The target is UPF0102 protein AVO35_11590 from the FCB group, or possibly one domain of it.

Target sequence: MSDLSAEAESFVCGWLEERGWSVLCRNFRTRRAEIDLIAAREDITAFVEVKFAGDGSRTIALEKIDSVKQSRIVRGALAYLSANPASGQVRFDVAVVRGSSGDMRMGEYIEDAFRPGID

Starting nanobody, numbered straight along the chain: EVKLVESGGGLVQPGGSLRLSCAASGSIFSFPIMGWYRQTPGKQRDLVADIFSDGDIEYGDSVKGRFTISRDNTKNTVYLQMNSLKPEDTAVYYCYGLISRQFLYWGQGTQVTVSS

Structure prediction before any mutation:
């Protein structure tokens, strides 16, 4: 993990905590997936992908998570939940962090960035 | 209300076979992924196998080549064919499913015991 990536994750942790979330885990790893942040609020468990986009105009903050990565994130979430049971909603979010080292801000927080198998 | 009900567990000798079934009841939702985890006493649950509605399958390393997962999307049912069973496969097998509204459901578990 780069220094900017770690700083962006820390920024997102604080941003979520200010909004009533409890950050349960950072950098949860399996053989097949890595989940950047896992947070809970009420009956929702959110699996958050953190992207550091800086302030570049061409930064692809809206780049969709492809189907292969979605499947890996879903399986990583299930691995976490198998060891840490929760019966509430499971949600997959994206946090886009902008700015620079020491001066980061939330650019865009995308709730429900994808839903596996939605028709 | 969605419920997952496992069946097919039991006692079997080493080298034997069992077929587990898990059916969703009281649901009209699709399940993007269904699968099986297992748990031995004092340990965390381990992946056995899962299957996406499009047929993408993953197996746990210890069961690959011996177990086969399949599903019937019209019945919201997942199956686990377990062949060449070993004493190490002794566990409670839990069915799970994630529905399209992003709720995760777990079954009550079914005991599989492999012993002489």
């Amino acid at each position: 993990m780069s220094d900017l990536s770690a700083e962006a994750e820390s920024f997102v942790c604080g941003w979520l905590e200010e909004r009533g979330w409890s950050v349960l885990c950072r950098n949860f790893r399996t053989r097949r997936a890595e989940i950047d942040l896992i947070a809970a609020r009420e009956d929702i468990t959110a699996f958050v992908e953190v992207k550091f986009a800086g302030d570049g105009s061409r930064t692809i903050a809206l780049e969709k998570i492809d189907s292969v990565k979605q499947s890996r994130i879903v399986r990583g979430a299930l691995a976490y939940l198998s060891a840490n049971p929760a019966s509430g909603q499971v949600r997959f979010d994206v946090a886009v962090v902008r700015g620079s080292s020491g001066d980061m801000r939330m650019g865009e927080y995308i709730e429900d960035a994808f839903r596996p198998g939605i028709d | 209300e969605v419920k997952l009900v496992e069946s097919g567990g039991g006692l079997v000798q080493p080298g034997g076979s069992l077929r587990l079934s898990c059916a969703a009841s009281g649901s009209i939702f699709s399940f993007p992924i269904m699968g099986w985890y297992r748990q031995t006493p004092g340990k965390q649950r381990d992946l056995v196998a899962d299957i996406f509605s499009d047929g993408d399958i993953e197996y746990g390393d210890s069961v690959k080549g011996r177990f086969t997962i399949s599903r019937d999307n019209t019945k919201n049912t997942v199956y686990l064919q377990m062949n060449s069973l070993k004493p190490e496969d002794t566990a409670v097998y839990y069915c799970y499913g994630l529905i399209s509204r992003q709720f995760l459901y777990w079954g009550q578990g079914t005991q599989v015991t492999v012993s002489s």

The structures here are all models, so every effect on binding is a prediction rather than a measurement.

Our first mutant, F103V, likely makes the binder neither tighter nor looser than the starting design, our current lead. Phe103, in the binder's CDR3, rests against the target's Gly88 and Gln89, and the smaller valine makes no lasting contact. Next door, the binder's Gln102 picks up a hydrogen bond to the backbone of target Phe114 and packing against Pro116. Either those gains compensate or the ring contributes little. We keep phenylalanine.

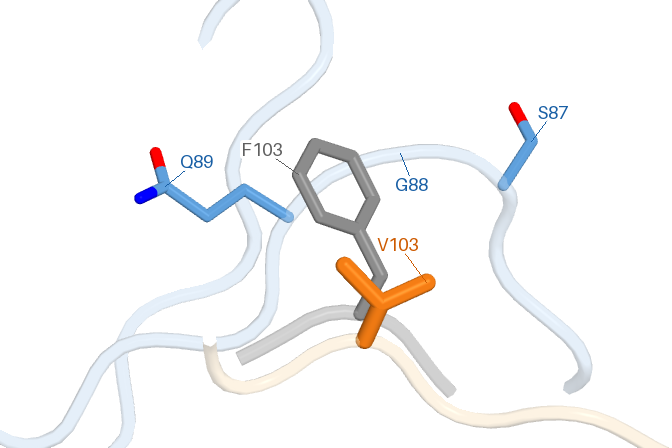
F103V beside target Ser87, Gly88 and Gln89, with the old side chain gray, the new one orange and target residues blue, as in all the close-ups. Each close-up shows one of several predicted models, with close polar atoms joined by dashes; the text follows the consensus of the predictions, so the two can differ.

Engineered into the current lead, D56Y and S100T are predicted to loosen binding sharply. The binder's Asp56, in CDR2, forms a salt bridge and a backbone hydrogen bond with Arg75 on a target helix, while Ser100 in CDR3 only grazes target Ile118. The mutant has no reliable docked structure, so I can't show you new contacts. I suspect the trade of a negative charge for a bulky neutral ring, but the swaps come together, and both are dropped.

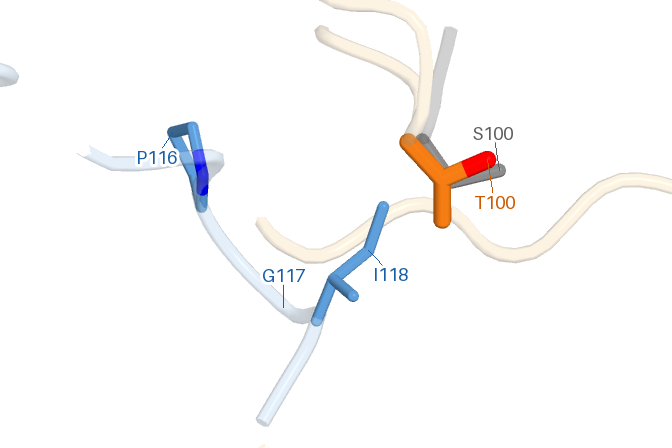
S100T with target Pro116, Gly117 and Ile118.

Following S30R, D56N, E58Y and S100V, predicted binding is greatly reduced. The binder's Ser30, in CDR1, has no regular partner, and Ser100 hardly has one. Its Glu58 in CDR2, however, lies against the target's Arg32 and Arg75 and forms salt bridges with both. This mutant neutralizes Glu58 and Asp56 at once, and the model no longer settles on a placement. Losing acids opposite arginines is a plausible cause, though no swap is isolated. We keep none.

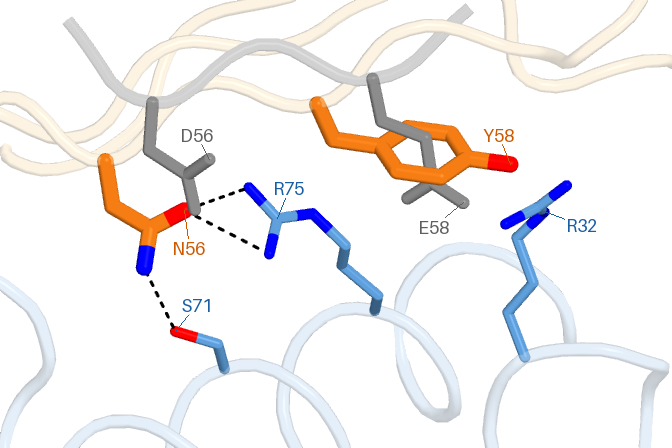
E58Y and D56N with target Arg32, Ser71 and Arg75.

If I had to sum up the predicted effect of S30R alone in a word, it'd be neutral. Neither serine nor arginine holds on to the target from this CDR1 position, and the only addition is a hydrogen bond from the binder's Gln102 to the backbone of target Phe114. That points to the other swaps as the trouble in the previous mutant. The current lead stays.

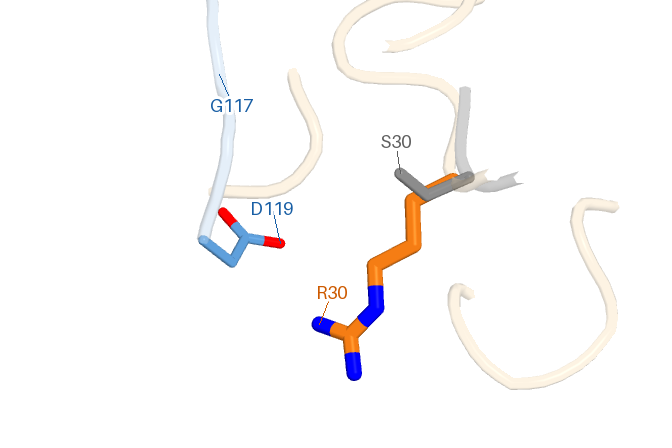
S30R with target Gly117 and Asp119.

Due to Q102I, the modelled interaction is severely undermined. Gln102 is a busy CDR3 residue: it pairs backbone to backbone with Val90 on a target strand, packs against Val90 and Arg115, and hydrogen bonds to Asp112. With isoleucine, no convincing complex emerges. Isoleucine can't make side-chain hydrogen bonds, and it branches right beside the backbone, so either polarity or shape could be at issue. Glutamine stays.

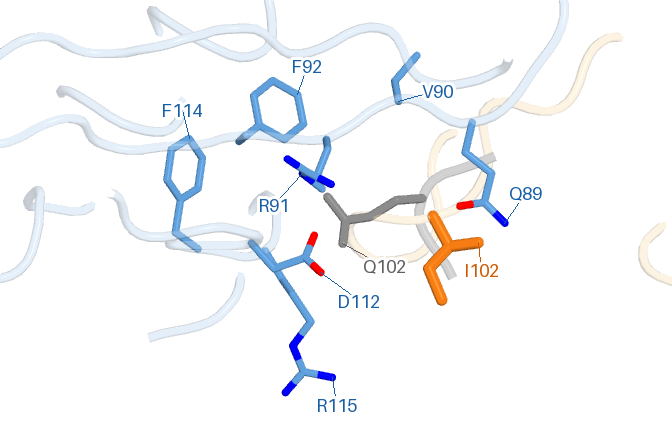
Q102I among target Gln89, Val90, Arg91, Phe92, Asp112, Phe114 and Arg115.

Carrying F52W, Y96N, Q102L and L104M, the binder is expected to bind far worse than the current lead. Its Phe52, in CDR2, covers Ser71, Val74 and Arg75 on the target helix. In CDR3, Tyr96 leans on target Leu78, and Leu104 on Leu78 and Leu81. So the mutant reworks much of a greasy contact patch while also replacing Gln102, and its position on the target becomes uncertain. We can't apportion the blame, and all four swaps go.

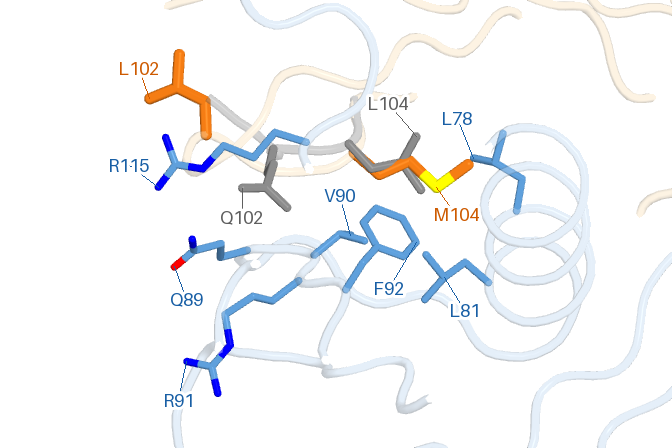
Q102L and L104M, laid onto the earlier design's pose, with target Leu78, Leu81, Val90, Phe92 and Arg115.

Together, I57F and Y59I likely make the binder much looser than the current lead. Both sit in CDR2, where Ile57 just brushes target Arg75 and Tyr59 just brushes Arg32. Such faint contacts don't explain why the mutant fails to dock reliably. These residues flank the binder's Glu58, so perhaps a swap disturbs the structure that presents that acid. Neither is kept.

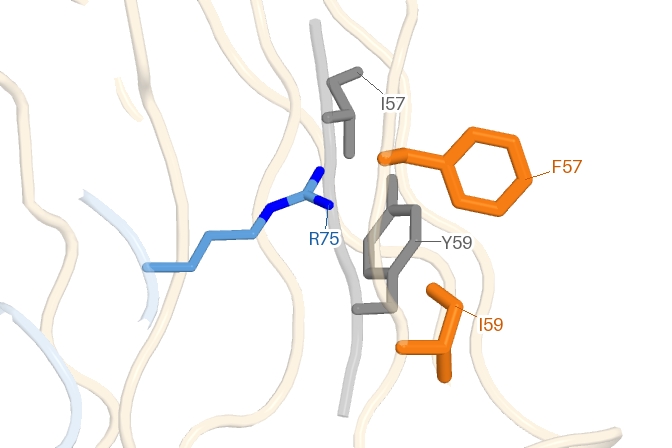
Y59I and I57F with target Arg75.

Built into the current lead, D50Y and D56Y loosen predicted binding drastically. The binder's Asp50, also in CDR2, sits against target Arg75 and forms a salt bridge with it, joining Asp56 and Glu58 in an acidic cluster. Tyrosine can stack on arginine, but it brings extra bulk and no negative charge. With no trustworthy pose for the mutant, I infer that these rings can't stand in for the acids. We discard the pair.

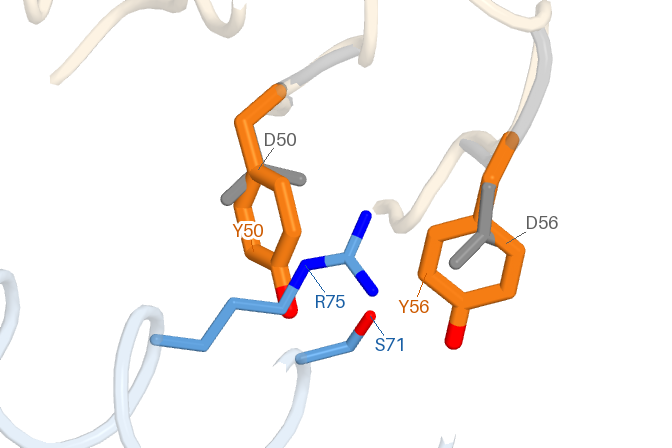
D56Y and D50Y, laid onto the earlier design's pose, with target Ser71 and Arg75.

Following D50I on its own, modelled binding is again greatly reduced. Target Leu78 is nearby, so you might think a hydrocarbon would suit this spot. But isoleucine gives up the salt bridge to Arg75, and the binder finds no well-defined seat. This single swap suggests that the charge at binder position 50 matters, so aspartate stays.

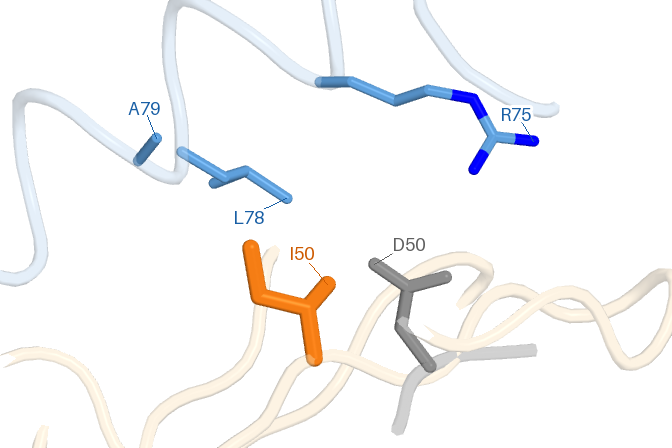
D50I with target Arg75, Leu78 and Ala79.

If I had to sum up the prediction for D50P, Y96F, F103I and L104N, it'd be much worse. Proline removes the same salt bridge and constrains the binder's backbone. Asparagine puts a polar group where Leu104 meets the target's Leu78 and Leu81. The other swaps alter the rings facing target Leu78 and Gly88. The modelled complex is too uncertain to separate these effects, and nothing carries forward.

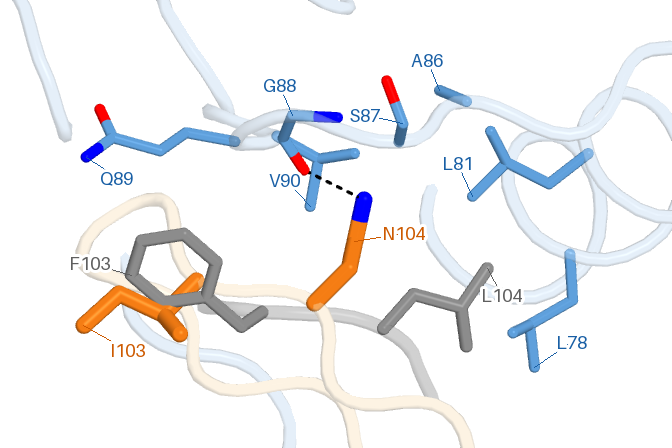
L104N and F103I with target Leu78, Leu81, Gly88, Gln89 and Val90.

Due to D56S, the predicted interaction is badly undermined. Serine is small and polar, so crowding is an unlikely explanation, yet the mutant has no dependable binding mode. What serine can't supply is the salt bridge to target Arg75. That argues for the charge of the binder's Asp56, and it would also fit the earlier mutants with tyrosine or asparagine here. We keep aspartate.

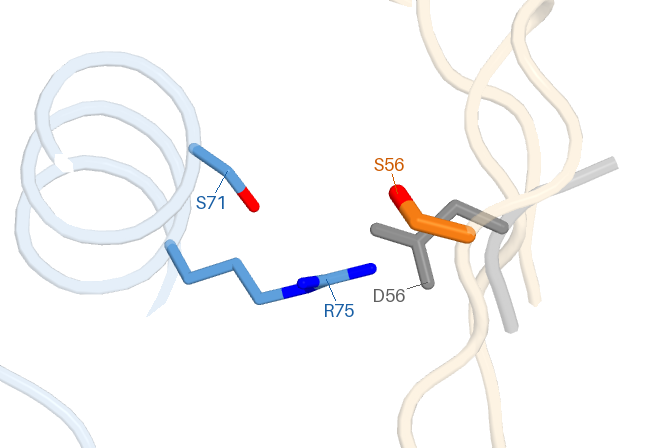
D56S with target Ser71 and Arg75.

Carrying D54S and R101L, the binder is predicted to bind better than the current lead. Position 54 in CDR2 has no sustained target contact before or after, so this aspartate is outside the salt-bridge cluster. In CDR3, Arg101 has no steady partner either, whereas Leu101 makes a backbone hydrogen bond to target Gln89. A leucine side chain can't hydrogen bond, so any benefit there may come from how the loop sits. We can't credit either swap alone, and both enter the new lead.

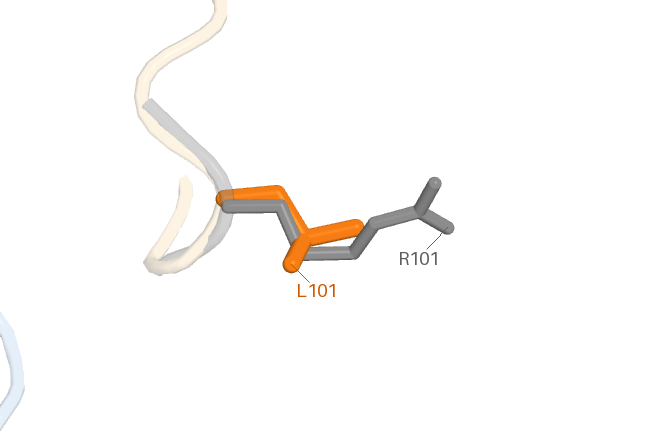
R101L, with no target residue near enough to be drawn.

D56E with Y59G likely makes the binder far looser than the current lead. Glutamate keeps the charge facing target Arg75 but extends it by a carbon. Glycine removes the ring that skims target Arg32 and makes the CDR2 backbone more flexible. No credible pose results. The acid's reach may matter, but this is also another setback involving the binder's Tyr59, so the cause stays open. Both swaps are dropped.

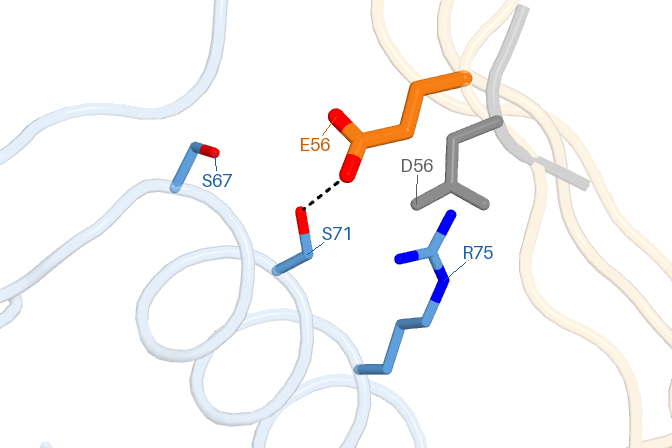
D56E with target Ser67, Ser71 and Arg75.

Engineered into the current lead, the Q102M swap tightens predicted binding. Methionine preserves the backbone pairing with target Val90. It gives up glutamine's additional hydrogen bonds to Val90 and Asp112, and where glutamine in this lead packs only on Arg115, methionine nestles against Val90, Phe92, Arg115 and Pro116.

Now recall isoleucine, which fares so badly here, and leucine, which appears in an unsuccessful combination. Greasiness alone can't be the answer. My reading is that this site suits a long, flexible, unbranched side chain, and rewards one that is also nonpolar. Met102 joins the lead.

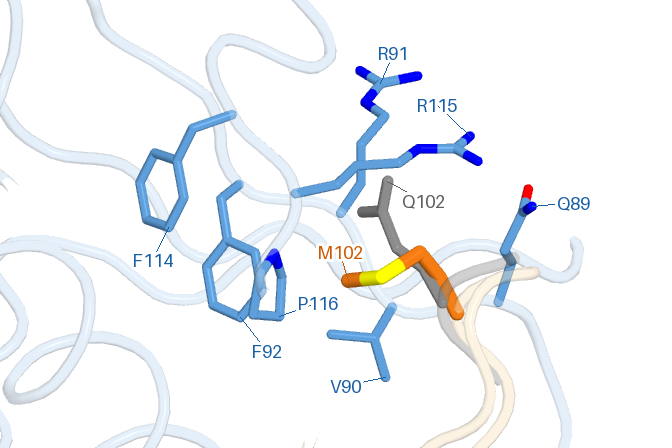
Q102M among target Gln89, Val90, Arg91, Phe92, Phe114, Arg115 and Pro116.

Following I33L, binding is predicted to be reduced. The binder's Ile33, in CDR1, packs against target Leu78, and so does leucine, so the contacts don't account for the loss. The isomers branch at different points, which may alter the fit, but that is a guess. We keep isoleucine.

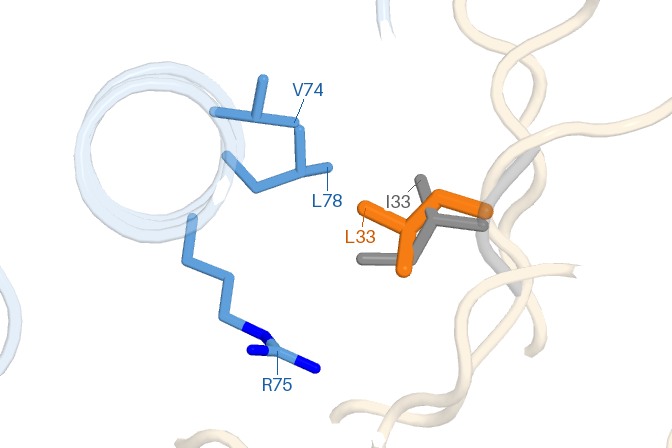
I33L with target Val74, Arg75 and Leu78.

In a word, the prediction for D50N is worse. Asparagine is nearly the shape of aspartate but uncharged. It loses the salt bridge and packing with target Arg75 and merely grazes Leu78. The effects spread: the binder's Phe52 comes off Ser71 and Val74, and its Asp56 loses the backbone hydrogen bond to Arg75. New packing by binder Ile33 on target Pro116, and by framework Arg45 on Ser82 and Pro85, doesn't make up for it. The charge of Asp50 seems to hold CDR2 against the helix, so it stays.

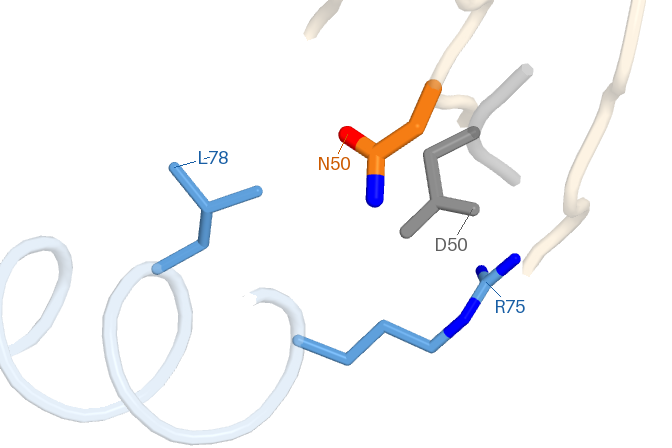
D50N with target Arg75 and Leu78.

Due to F31W, F52W, Y96F and F103R, the modelled interaction is reinforced. The binder's Trp31, in CDR1, stays clear of the target as phenylalanine does. Trp52 covers the same Ser71, Val74, Arg75 and Pro116 with a larger ring, and Phe96 keeps the contact with Leu78 without a hydroxyl. The clearest change is Arg103, which still packs on Gly88, lets go of Gln89, and adds a salt bridge to target Asp43 and a hydrogen bond to the backbone of Ser87.

Elsewhere, the binder's Ile33 replaces its Pro32 against target Pro116, and the backbone hydrogen bonds from Asp56 to Arg75 and Leu101 to Gln89 disappear. It is tempting to credit Arg103, but no mutant isolates it. Notice too that F52W and Y96F both appeared in rejected combinations, so a poor mutant doesn't condemn each of its swaps. All four enter the lead.

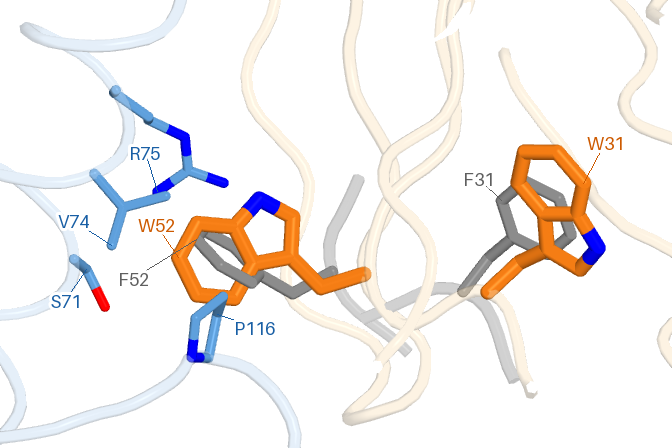
F52W and F31W with target Ser71, Val74, Arg75 and Pro116.

Carrying I57F, the binder is expected to bind about like the current lead. Isoleucine and phenylalanine both make only glancing contact with target Arg75 from this CDR2 position. That shifts suspicion for the earlier I57F and Y59I result toward the loss of Tyr59, although the lead has changed since then. The swap isn't kept.

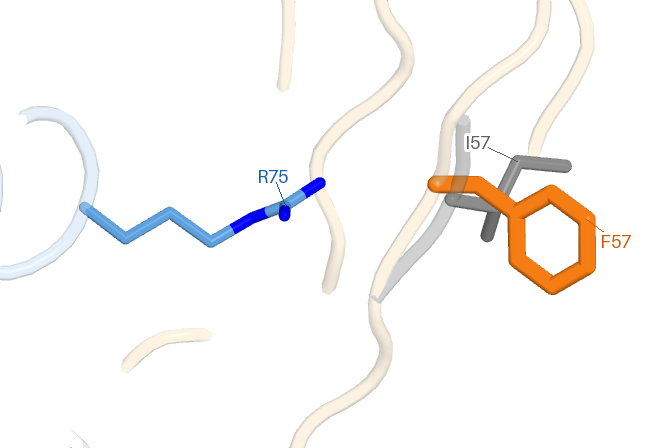
I57F with target Arg75.

So our best design carries F31W, F52W, D54S, Y96F, R101L, Q102M and F103R. It is predicted to bind far better than the starting nanobody, and its interface is modelled with confidence.

Final sequence: EVKLVESGGGLVQPGGSLRLSCAASGSIFSWPIMGWYRQTPGKQRDLVADIWSSGDIEYGDSVKGRFTISRDNTKNTVYLQMNSLKPEDTAVYYCFGLISLMRLYWGQGTQVTVSS

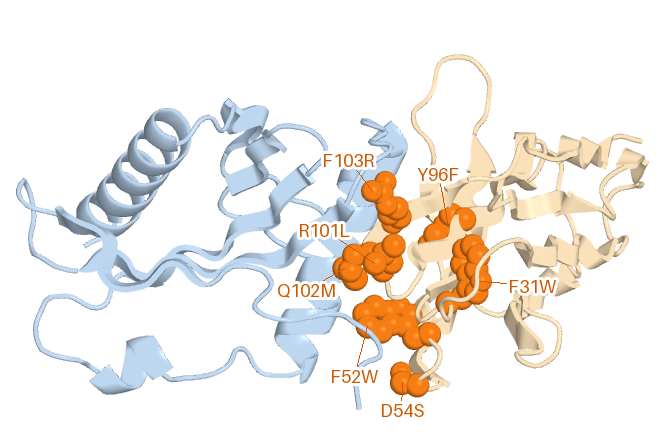
The whole final complex, with the target pale blue, the binder pale orange and the side chains that differ from the start as orange spheres.

What does this target want from a binder? The predictions favor, first, acids facing its arginines: Asp50, Asp56 and Glu58 around target Arg75, with Glu58 also reaching Arg32 and Asp61 pairing with Arg31. The evidence is firmest for Asp50 and Asp56, where single swaps remove the charge.

Next, they favor nonpolar cover for the target helix: a large aromatic at binder position 52 over Val74, and Ile33, Phe96 and Leu104 around Leu78, with framework Tyr37 and Trp106 against Ser82. In CDR3, they favor an unbranched methionine at 102, pairing its backbone with target Val90 and reaching Phe92 and Pro116. Arginine at 103 suits target Asp43, though its individual worth is untested.

The predictions argue against neutralizing the acidic cluster, putting a branched side chain at binder position 102, or changing Ile33 to leucine. More tentatively, they favor leaving Tyr59 alone, however little of the target it touches.